# Substitutions in an antibody Fv against the carrier domain of fusarin C synthetase

The target, the carrier domain of fusarin C synthetase: KPLTETQERLKLGWLKALPFIDAAIGPDTDFFSAGGNSLRIVSLREYITREFGVTVSVFDLFQASTLGEMAAKIDGST

The starting Fv: VH: EVTLKESGPALVKPTQTLTLTCTFSGFSLGTDRVDAGWIRQPPGKALEWLANIFYKDYKEYNPSLKNRLTISKDTSKNQVVLTMTNMDPVDTATYYCARLKKGAFDVWGQGTMVTVSS VL: DIQMTQSPSSLSASVGDRVTITCLASEDILIMIAWYQQKPGKAPKLLIYAIDNLQSGVPSRFSGSGSGTDYTLTISSLQPEDFATYYCQQGAPSPTTFGGGTKVEIK

The two are predicted to dock like this:
Amino acid sequence: KPLTETQERLKLGWLKALPFIDAAIGPDTDFFSAGGNSLRIVSLREYITREFGVTVSVFDLFQASTLGEMAAKIDGST
Amino acid sequence: EVTLKESGPALVKPTQTLTLTCTFSGFSLGTDRVDAGWIRQPPGKALEWLANIFYKDYKEYNPSLKNRLTISKDTSKNQVVLTMTNMDPVDTATYYCARLKKGAFDVWGQGTMVTVSS
Amino acid sequence: DIQMTQSPSSLSASVGDRVTITCLASEDILIMIAWYQQKPGKAPKLLIYAIDNLQSGVPSRFSGSGSGTDYTLTISSLQPEDFATYYCQQGAPSPTTFGGGTKVEIK
Repeated sequence: KPLTETQERLKLGWLKALPFIDAAIGPDTDFFSAGGNSLRIVSLREYITREFGVTVSVFDLFQASTLGEMAAKIDGST
Repeated sequence: EVTLKESGPALVKPTQTLTLTCTFSGFSLGTDRVDAGWIRQPPGKALEWLANIFYKDYKEYNPSLKNRLTISKDTSKNQVVLTMTNMDPVDTATYYCARLKKGAFDVWGQGTMVTVSS
Repeated sequence: DIQMTQSPSSLSASVGDRVTITCLASEDILIMIAWYQQKPGKAPKLLIYAIDNLQSGVPSRFSGSGSGTDYTLTISSLQPEDFATYYCQQGAPSPTTFGGGTKVEIK
């Protein structure tokens, strides 16, 4: 299952924000099941702002917490 | 319907190692994305978090107890296991396992009372 | 570590009363706060997650609010079955921490 371009770029932000992650991140992987929390979501949001130039809220990322859902939220903001 | 059930000894002696098992029904740990944790409650006192294990095998421990705690999962038995070494009477409590979802525990086992006494 | 200071530790109220319980976090916990109900001899039951989201099967008289460090659980019209102890819990950074509990007694 190839990731979309947005998902690939977002995955890099996940790898930076999470304490430990093995390579099997797919579109249905949940950030909070990979060790995410509110503080790590703040770090991820900062990456999203820099990488994509869009603003998403912590609440948006909490609700849309899989890689695919987050990528769709990012795409919908551009 | 997901249910969790704790099992283990009701009585342990000081210095012994406690092993508790949380058995899942309605879920498969081998194929489903399940995060879980353990929480204890001394009689008449507040809840105290012990440990979490995540689907991606990331683990977190209460730092005041981390040298005494080990959490693991046994997918062949559909179980999450907690081991706590060097038990002391102050560790007397009801021990709960619970499913973890986005930082909250949405399904709890019934709890198992563990008494630590000579 | 984030401390959760829950108040009051106990209260007595009549059926039909509005009851509020507060939790004060030692640091901003953003969105990851949950509330639990525990009846004597029973396991805790999740009522509210992520500040104000009602868990499935929980009566609508329960509501949550707050931001930053200040959070509130409200029971809009207290019922006899609401006799219980209530706990708040933060799940922002590890370690997960709970408040000290609020025992609600119905007169």

Residues are numbered sequentially along each chain. Binder residues are marked HC (heavy chain) or LC (light chain), and unmarked residues belong to the target. All structures and binding changes here are computational predictions, not observations.

At the start, the HC sits against target Pro19, Asp28 and the stretch from Phe32 to Gly35. The LC covers Asn37, Ser38 and Phe59, and both chains reach Phe32 and Phe62. Each variant is made from, and compared with, the best design so far, called the reference.

## HC Gly30→Ser, HC Lys56→Tyr and LC Leu30→Ile

HC Gly30 has no lasting target contact. HC Lys56, in CDR-H2, touches Ala34 and hydrogen-bonds to the Ala24 backbone, while LC Leu30, in CDR-L1, rests on Ser38. Do serine, tyrosine and isoleucine in their places hurt or help binding?

They are predicted to help greatly, and this variant becomes the reference. HC Tyr56 lies against Thr29, Ser33 and Ala34, with a backbone-to-backbone hydrogen bond to Ser33. LC Ile30 adds Leu39 and Val42, while HC Ser30 remains uninvolved. Broader packing probably explains the gain, though this variant cannot apportion the credit.

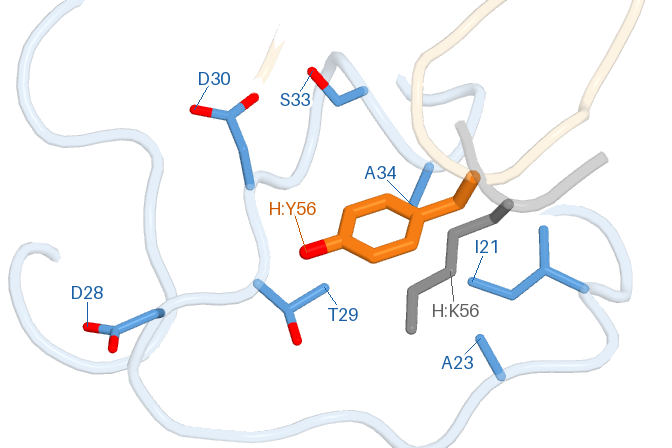
HC Lys56→Tyr near Thr29, Ser33 and Ala34, with the old side chain gray, the new one orange and target residues blue. Only one of the repeated predictions is pictured each time, with dashes for its possible hydrogen bonds; the text follows the consensus of the predictions, so the two can differ.

## HC Arg33→Glu

HC Arg33, in CDR-H1, forms a salt bridge with Asp30, hydrogen-bonds to the Asp28 backbone and touches Ser33. Does glutamate weaken or strengthen the grip?

It strengthens the modelled grip and is kept. HC Glu33 hydrogen-bonds to Ser33 and the Asp30 backbone. HC Tyr56 now reaches Ile21 and Ala23, and HC Phe54 reaches Gly35, although HC Asp35 loses its bond to Ser33. Well-placed hydrogen bonds and closer neighbouring packing seem to outweigh the salt bridge.

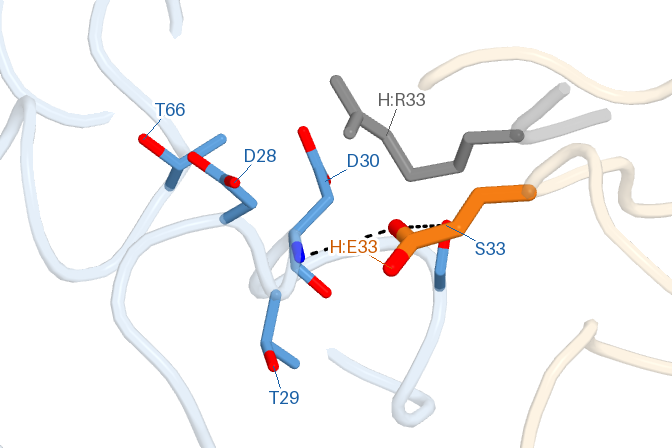
HC Arg33→Glu beside Asp28, Asp30 and Ser33.

## HC Tyr56→Leu

HC Tyr56 contacts Ile21, Ala23, Thr29, Ser33 and Ala34. What would you expect from leucine?

Expect roughly unchanged binding, so the reference keeps tyrosine. HC Leu56 retains Ile21, Ser33, Ala34 and the backbone bond. A nonpolar side chain apparently suffices here, without a ring or hydroxyl.

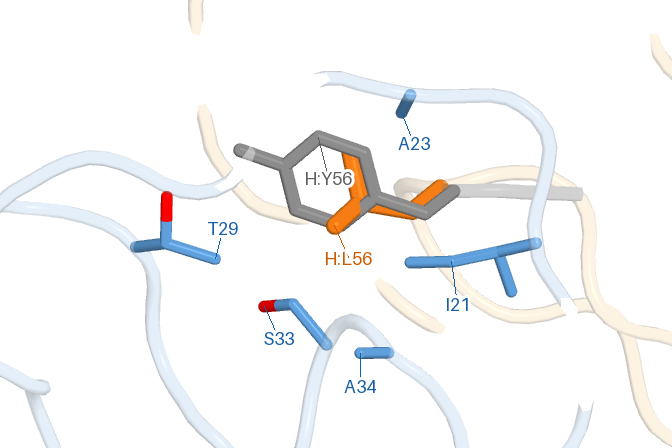
HC Tyr56→Leu among Ile21, Thr29, Ser33 and Ala34.

## HC Tyr56→Phe, HC Tyr58→Gln and LC Ile31→Trp

HC Tyr56 covers the patch around Ile21 and Ala34, HC Tyr58 touches Pro19 and Gly35, and LC Ile31 meets Phe59 and Phe62. Do these substitutions tend to improve or spoil binding?

They spoil predicted binding badly and are dropped. The variant cannot be placed reliably on the target, so contacts offer no explanation. Losing a ring at HC 58 or crowding at LC 31 are possibilities.

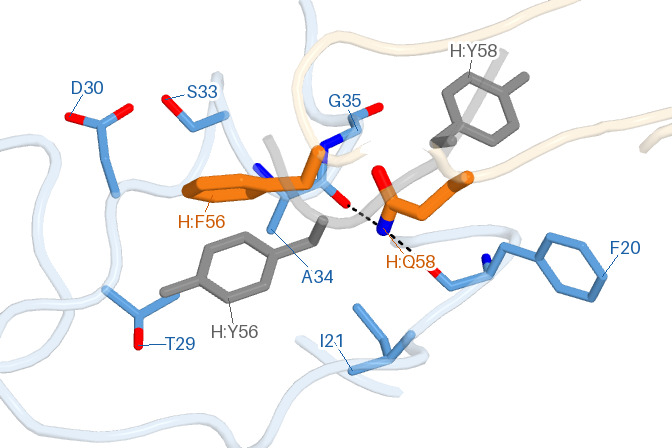
HC Tyr56→Phe and HC Tyr58→Gln with Phe20, Ile21, Ser33 and Gly35.

## HC Glu33→Asn, LC Ile30→Leu and LC Pro93→Gly

HC Glu33 bonds to Asp30 and Ser33. LC Ile30 spans Ser38, Leu39 and Val42, and LC Pro93, in CDR-L3, leans on Leu39. Does this variant hold on as well as before?

No, it is predicted to hold far less well, and the reference stands. HC Asn33 and LC Gly93 only graze the target, LC Leu30 keeps just Ser38, and LC Met32 and LC Ala92 lose Asn37. Losses on both chains probably add up.

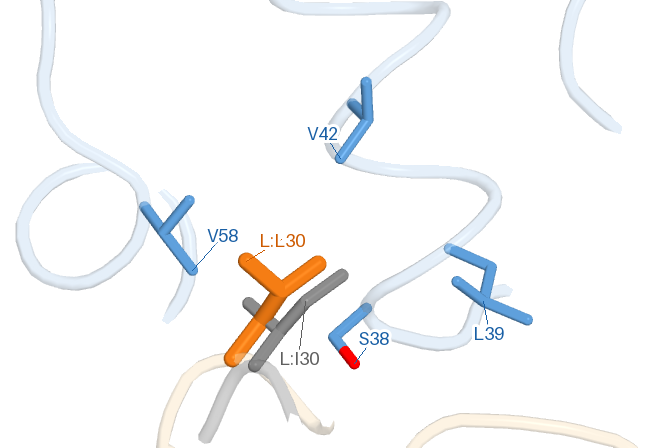
LC Ile30→Leu beside Ser38, Leu39 and Val42.

## HC Tyr56→Lys

The HC Tyr56 ring lies among Ile21, Ala23, Thr29 and Ala34. Does restoring the original lysine hurt or help?

It hurts computed binding severely, so tyrosine stays. HC Lys56 gains a salt bridge with Asp22, a bond to the Ala24 backbone and contact with Phe20, but leaves Ile21, Ala23 and Thr29. A flexible, charged chain seems a poor exchange for nonpolar packing on this patch.

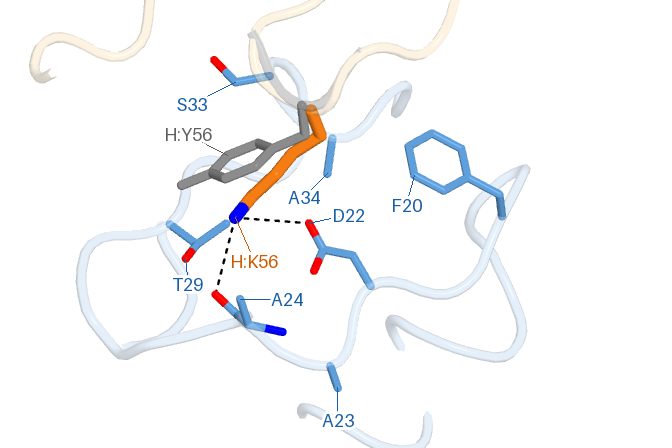
HC Tyr56→Lys with Phe20, Asp22, Ala24 and Thr29.

## LC Ile30→Leu

LC Ile30 lies along the helix bearing Ser38, Leu39 and Val42. Does leucine alone weaken or strengthen the grip?

It weakens the predicted grip and is not kept. LC Leu30 again touches only Ser38. These residues are isomers, so shape is the likely cause: branching next to the backbone seems to fit this helix better.

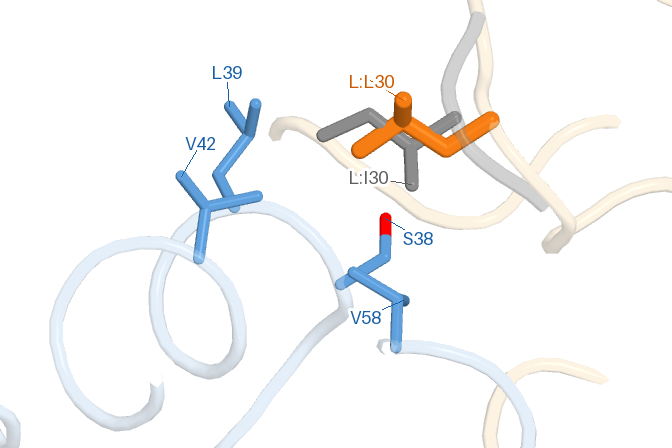
LC Ile30→Leu with Ser38, Leu39, Val42 and Val58.

## LC Met32→Thr

LC Met32 nestles among Phe32, Asn37, Ser38 and Phe62. What would you expect from the smaller, polar threonine?

Expect about the same binding, and methionine remains. LC Thr32 keeps Phe62 and hydrogen-bonds to Ser38. LC Ile30 loses Leu39 but gains a backbone bond to Ser38, and LC Ile31 picks up Val58. These gains may offset the lost packing.

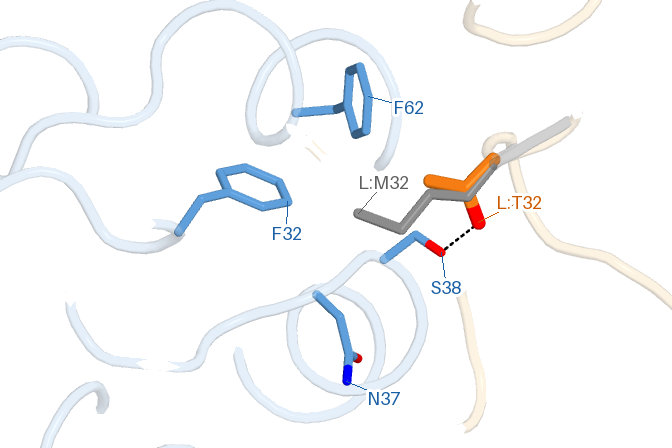
LC Met32→Thr among Phe32, Asn37, Ser38 and Phe62.

## HC Lys102→Glu

HC Lys102, in CDR-H3, lies against Phe32 and Phe62 and hydrogen-bonds to Ser65 and the backbones of Phe62 and Gln63. Does reversing its charge tend to improve or spoil binding?

It spoils modelled binding severely, leaving no trustworthy arrangement of the complex, and lysine is retained. Lysine can lay its hydrocarbon stem on aromatic rings while donating hydrogen bonds to carbonyl oxygens. Glutamate is shorter and cannot donate those bonds, which probably explains the loss.

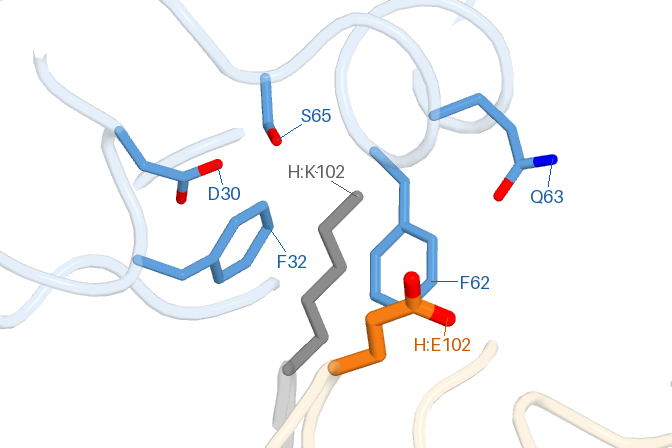
HC Lys102→Glu, laid onto the reference's pose, with Phe32, Phe62, Gln63 and Ser65.

## HC Asp35→Asn

HC Asp35, in CDR-H1, only brushes Phe32 and Ser33. Does the asparagine variant hold on as well as before?

Yes, and even better in the prediction, so it becomes the reference. HC Asn35 hydrogen-bonds to the Phe32 backbone, and the LC Ile30 backbone gains a bond to Ser38. The amide probably supplies a donor that the carboxylate lacks, and may be easier to bury.

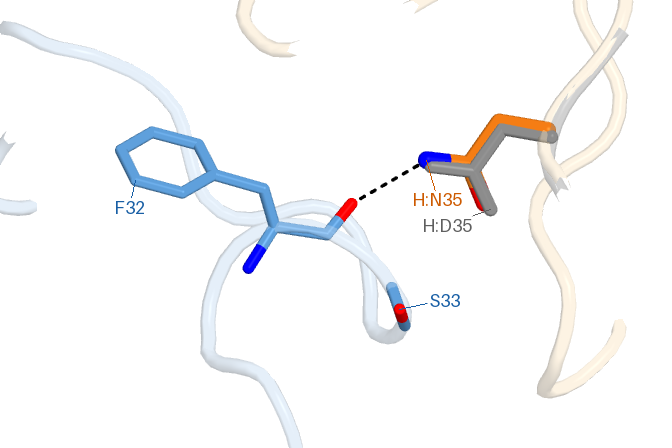
HC Asp35→Asn beside Phe32 and Ser33.

## HC Asn35→Phe, HC Tyr56→Gln and LC Met32→Phe

HC Asn35 bonds to Phe32, HC Tyr56 covers Ile21, Thr29, Ser33 and Ala34, and LC Met32 sits among Phe32, Asn37, Ser38 and Phe62. Do these substitutions hurt or help?

They are predicted to hurt greatly and are discarded. No dependable bound structure emerges, so the cause is uncertain. The new rings might crowd target Phe32, and phenylalanine at HC 35 cannot make the amide's hydrogen bond.

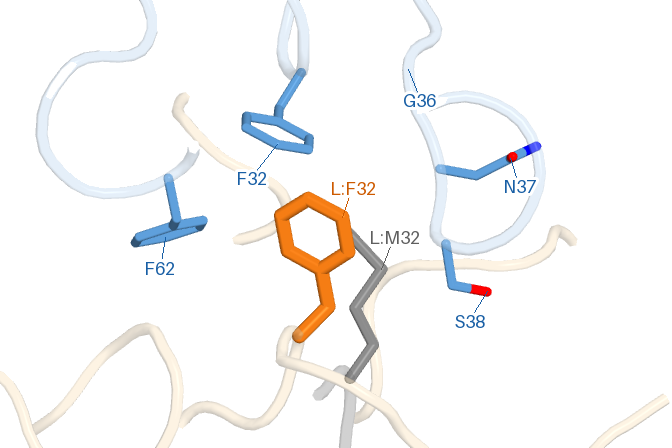
LC Met32→Phe with Phe32, Asn37, Ser38 and Phe62.

## HC Phe54→His, HC Lys102→Met and LC Ala92→Phe

HC Phe54 rests on Ser33 and Gly35, HC Lys102 bonds to Phe62, Gln63 and Ser65, and LC Ala92 touches Asn37. Does this combination weaken or strengthen the grip?

It greatly weakens the computed grip, and the reference is unchanged. The binder's placement is too uncertain to read contacts from. Methionine lacks lysine's donor group, and a ring may not fit beside Asn37, but neither effect is isolated.

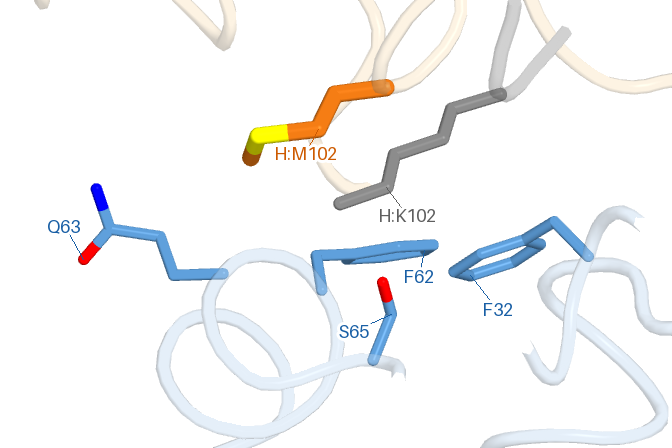
HC Lys102→Met near Phe32, Phe62, Gln63 and Ser65.

## HC Tyr55→His, LC Ile30→Thr and LC Ile31→Arg

HC Tyr55 shares a backbone hydrogen bond with Ser33. LC Ile30 now contacts Ser38 and Leu39, and LC Ile31 contacts Val58 and Phe62. What would you expect from replacing all three?

Expect much weaker binding, so none is carried forward. LC Thr30 bonds to Ser38 but loses Leu39, LC Arg31 merely skims Ser38 and Phe59, and HC His55 scarcely reaches Ser33. Polar residues facing hydrophobic helix surfaces probably contribute, as may the lost backbone bond.

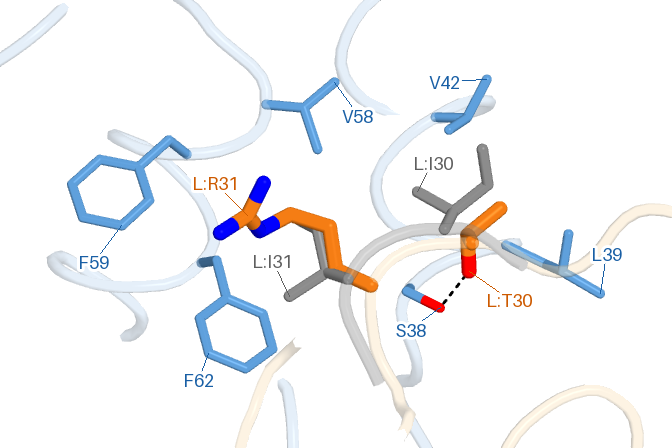
LC Ile30→Thr and LC Ile31→Arg with Ser38, Leu39, Val58, Phe59 and Phe62.

## HC Tyr56→His

HC Tyr56 touches Ile21, Thr29, Ser33 and Ala34. Does histidine's smaller, more polar ring tend to improve or spoil binding?

It tends to spoil predicted binding, and tyrosine remains. HC His56 keeps the other partners and the backbone bond but misses Ile21, and LC Ile30 loses its bond to Ser38. Leucine reaches Ile21 while lysine does not, so nonpolar contact there plausibly accounts for the pattern.

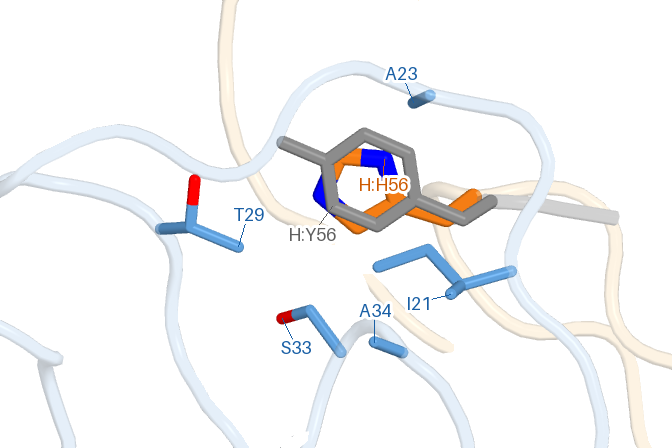
HC Tyr56→His among Ile21, Thr29, Ser33 and Ala34.

## HC Asn35→Asp, HC Tyr56→Asn and LC Ala92→Gly

HC Asn35 bonds to the Phe32 backbone, HC Tyr56 extends to Ile21 and Thr29, and LC Ala92 rests on Asn37. Does this variant hold on as well as the reference?

No, its modelled hold is far weaker, and it is set aside. HC Asp35 bonds to Ser33, HC Asn56 to Ala34 and the LC Gly92 backbone to Asn37. However, the Phe32 bond and the Ile21 and Thr29 packing vanish, and HC Glu33, HC Tyr55 and HC Lys102 lose hydrogen bonding. The new polar contacts apparently cannot compensate.

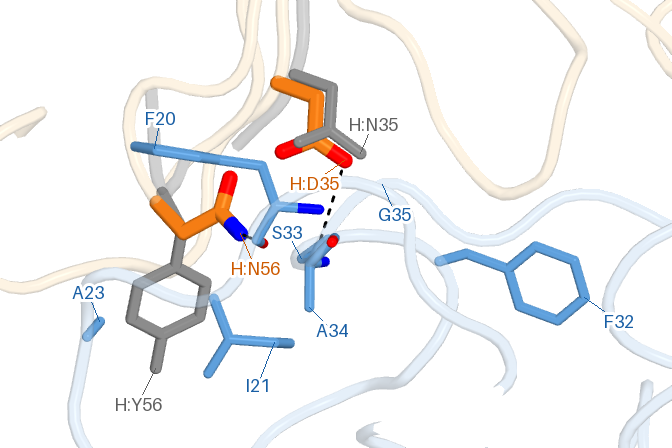
HC Tyr56→Asn and HC Asn35→Asp near Ile21, Phe32, Ser33 and Ala34.

## HC Tyr58→Leu

HC Tyr58, in CDR-H2, lies across the loop residues Pro19, Phe20 and Gly35. Does leucine hurt or help here?

It is predicted to hurt greatly, so tyrosine is kept. HC Leu58 loses Pro19 and hardly meets Phe20 or Gly35. Hydrogen bonds made by HC Asn35, HC Tyr55 and LC Ile30 also disappear, suggesting that the tyrosine helps seat the whole interface.

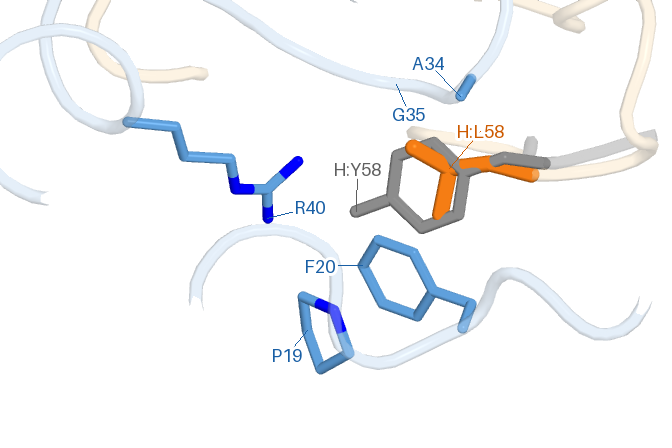
HC Tyr58→Leu beside Pro19, Phe20 and Gly35.

## The resulting design

The best design is the HC Asp35→Asn variant, which also carries HC Gly30→Ser, HC Arg33→Glu, HC Lys56→Tyr and LC Leu30→Ile. It is predicted to bind far better than the start, with a confidently modelled interface.

Its sequence: VH: EVTLKESGPALVKPTQTLTLTCTFSGFSLSTDEVNAGWIRQPPGKALEWLANIFYYDYKEYNPSLKNRLTISKDTSKNQVVLTMTNMDPVDTATYYCARLKKGAFDVWGQGTMVTVSS VL: DIQMTQSPSSLSASVGDRVTITCLASEDIIIMIAWYQQKPGKAPKLLIYAIDNLQSGVPSRFSGSGSGTDYTLTISSLQPEDFATYYCQQGAPSPTTFGGGTKVEIK

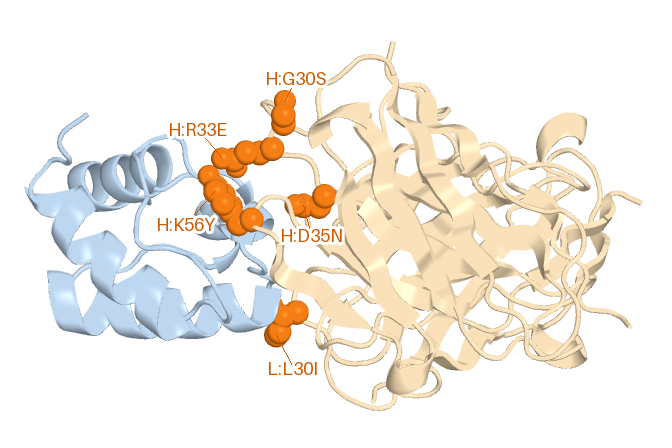
The whole final complex, with the target pale blue, the binder pale orange and side chains that differ from the start as orange spheres.

## What this target wants from a binder

Around target Asp30, Phe32 and Ser33, the predictions favor well-matched hydrogen bonds: glutamate at HC 33, asparagine at HC 35, and the backbones of HC 55 and HC 56. Near Phe62 and Ser65 they favor lysine at HC 102, with its nonpolar stem and donor tip.

For packing, they favor tyrosine or leucine at HC 56, reaching Ile21, and tyrosine at HC 58, over Pro19 and Phe20. Isoleucine is preferred to leucine at LC 30, while LC 32 accepts methionine or threonine. HC Phe54, LC Ile31, LC Ala92 and LC Pro93 add nonpolar contacts, but they are changed only in combinations, so their individual importance is uncertain.

The predictions argue against lysine or histidine at HC 56, leucine at HC 58 and a negative charge at HC 102. Combinations that put new aromatic bulk into the interface also fare poorly. An added salt bridge or hydrogen bond is not in itself a reason to expect a gain, especially when it costs the packing in CDR-H2.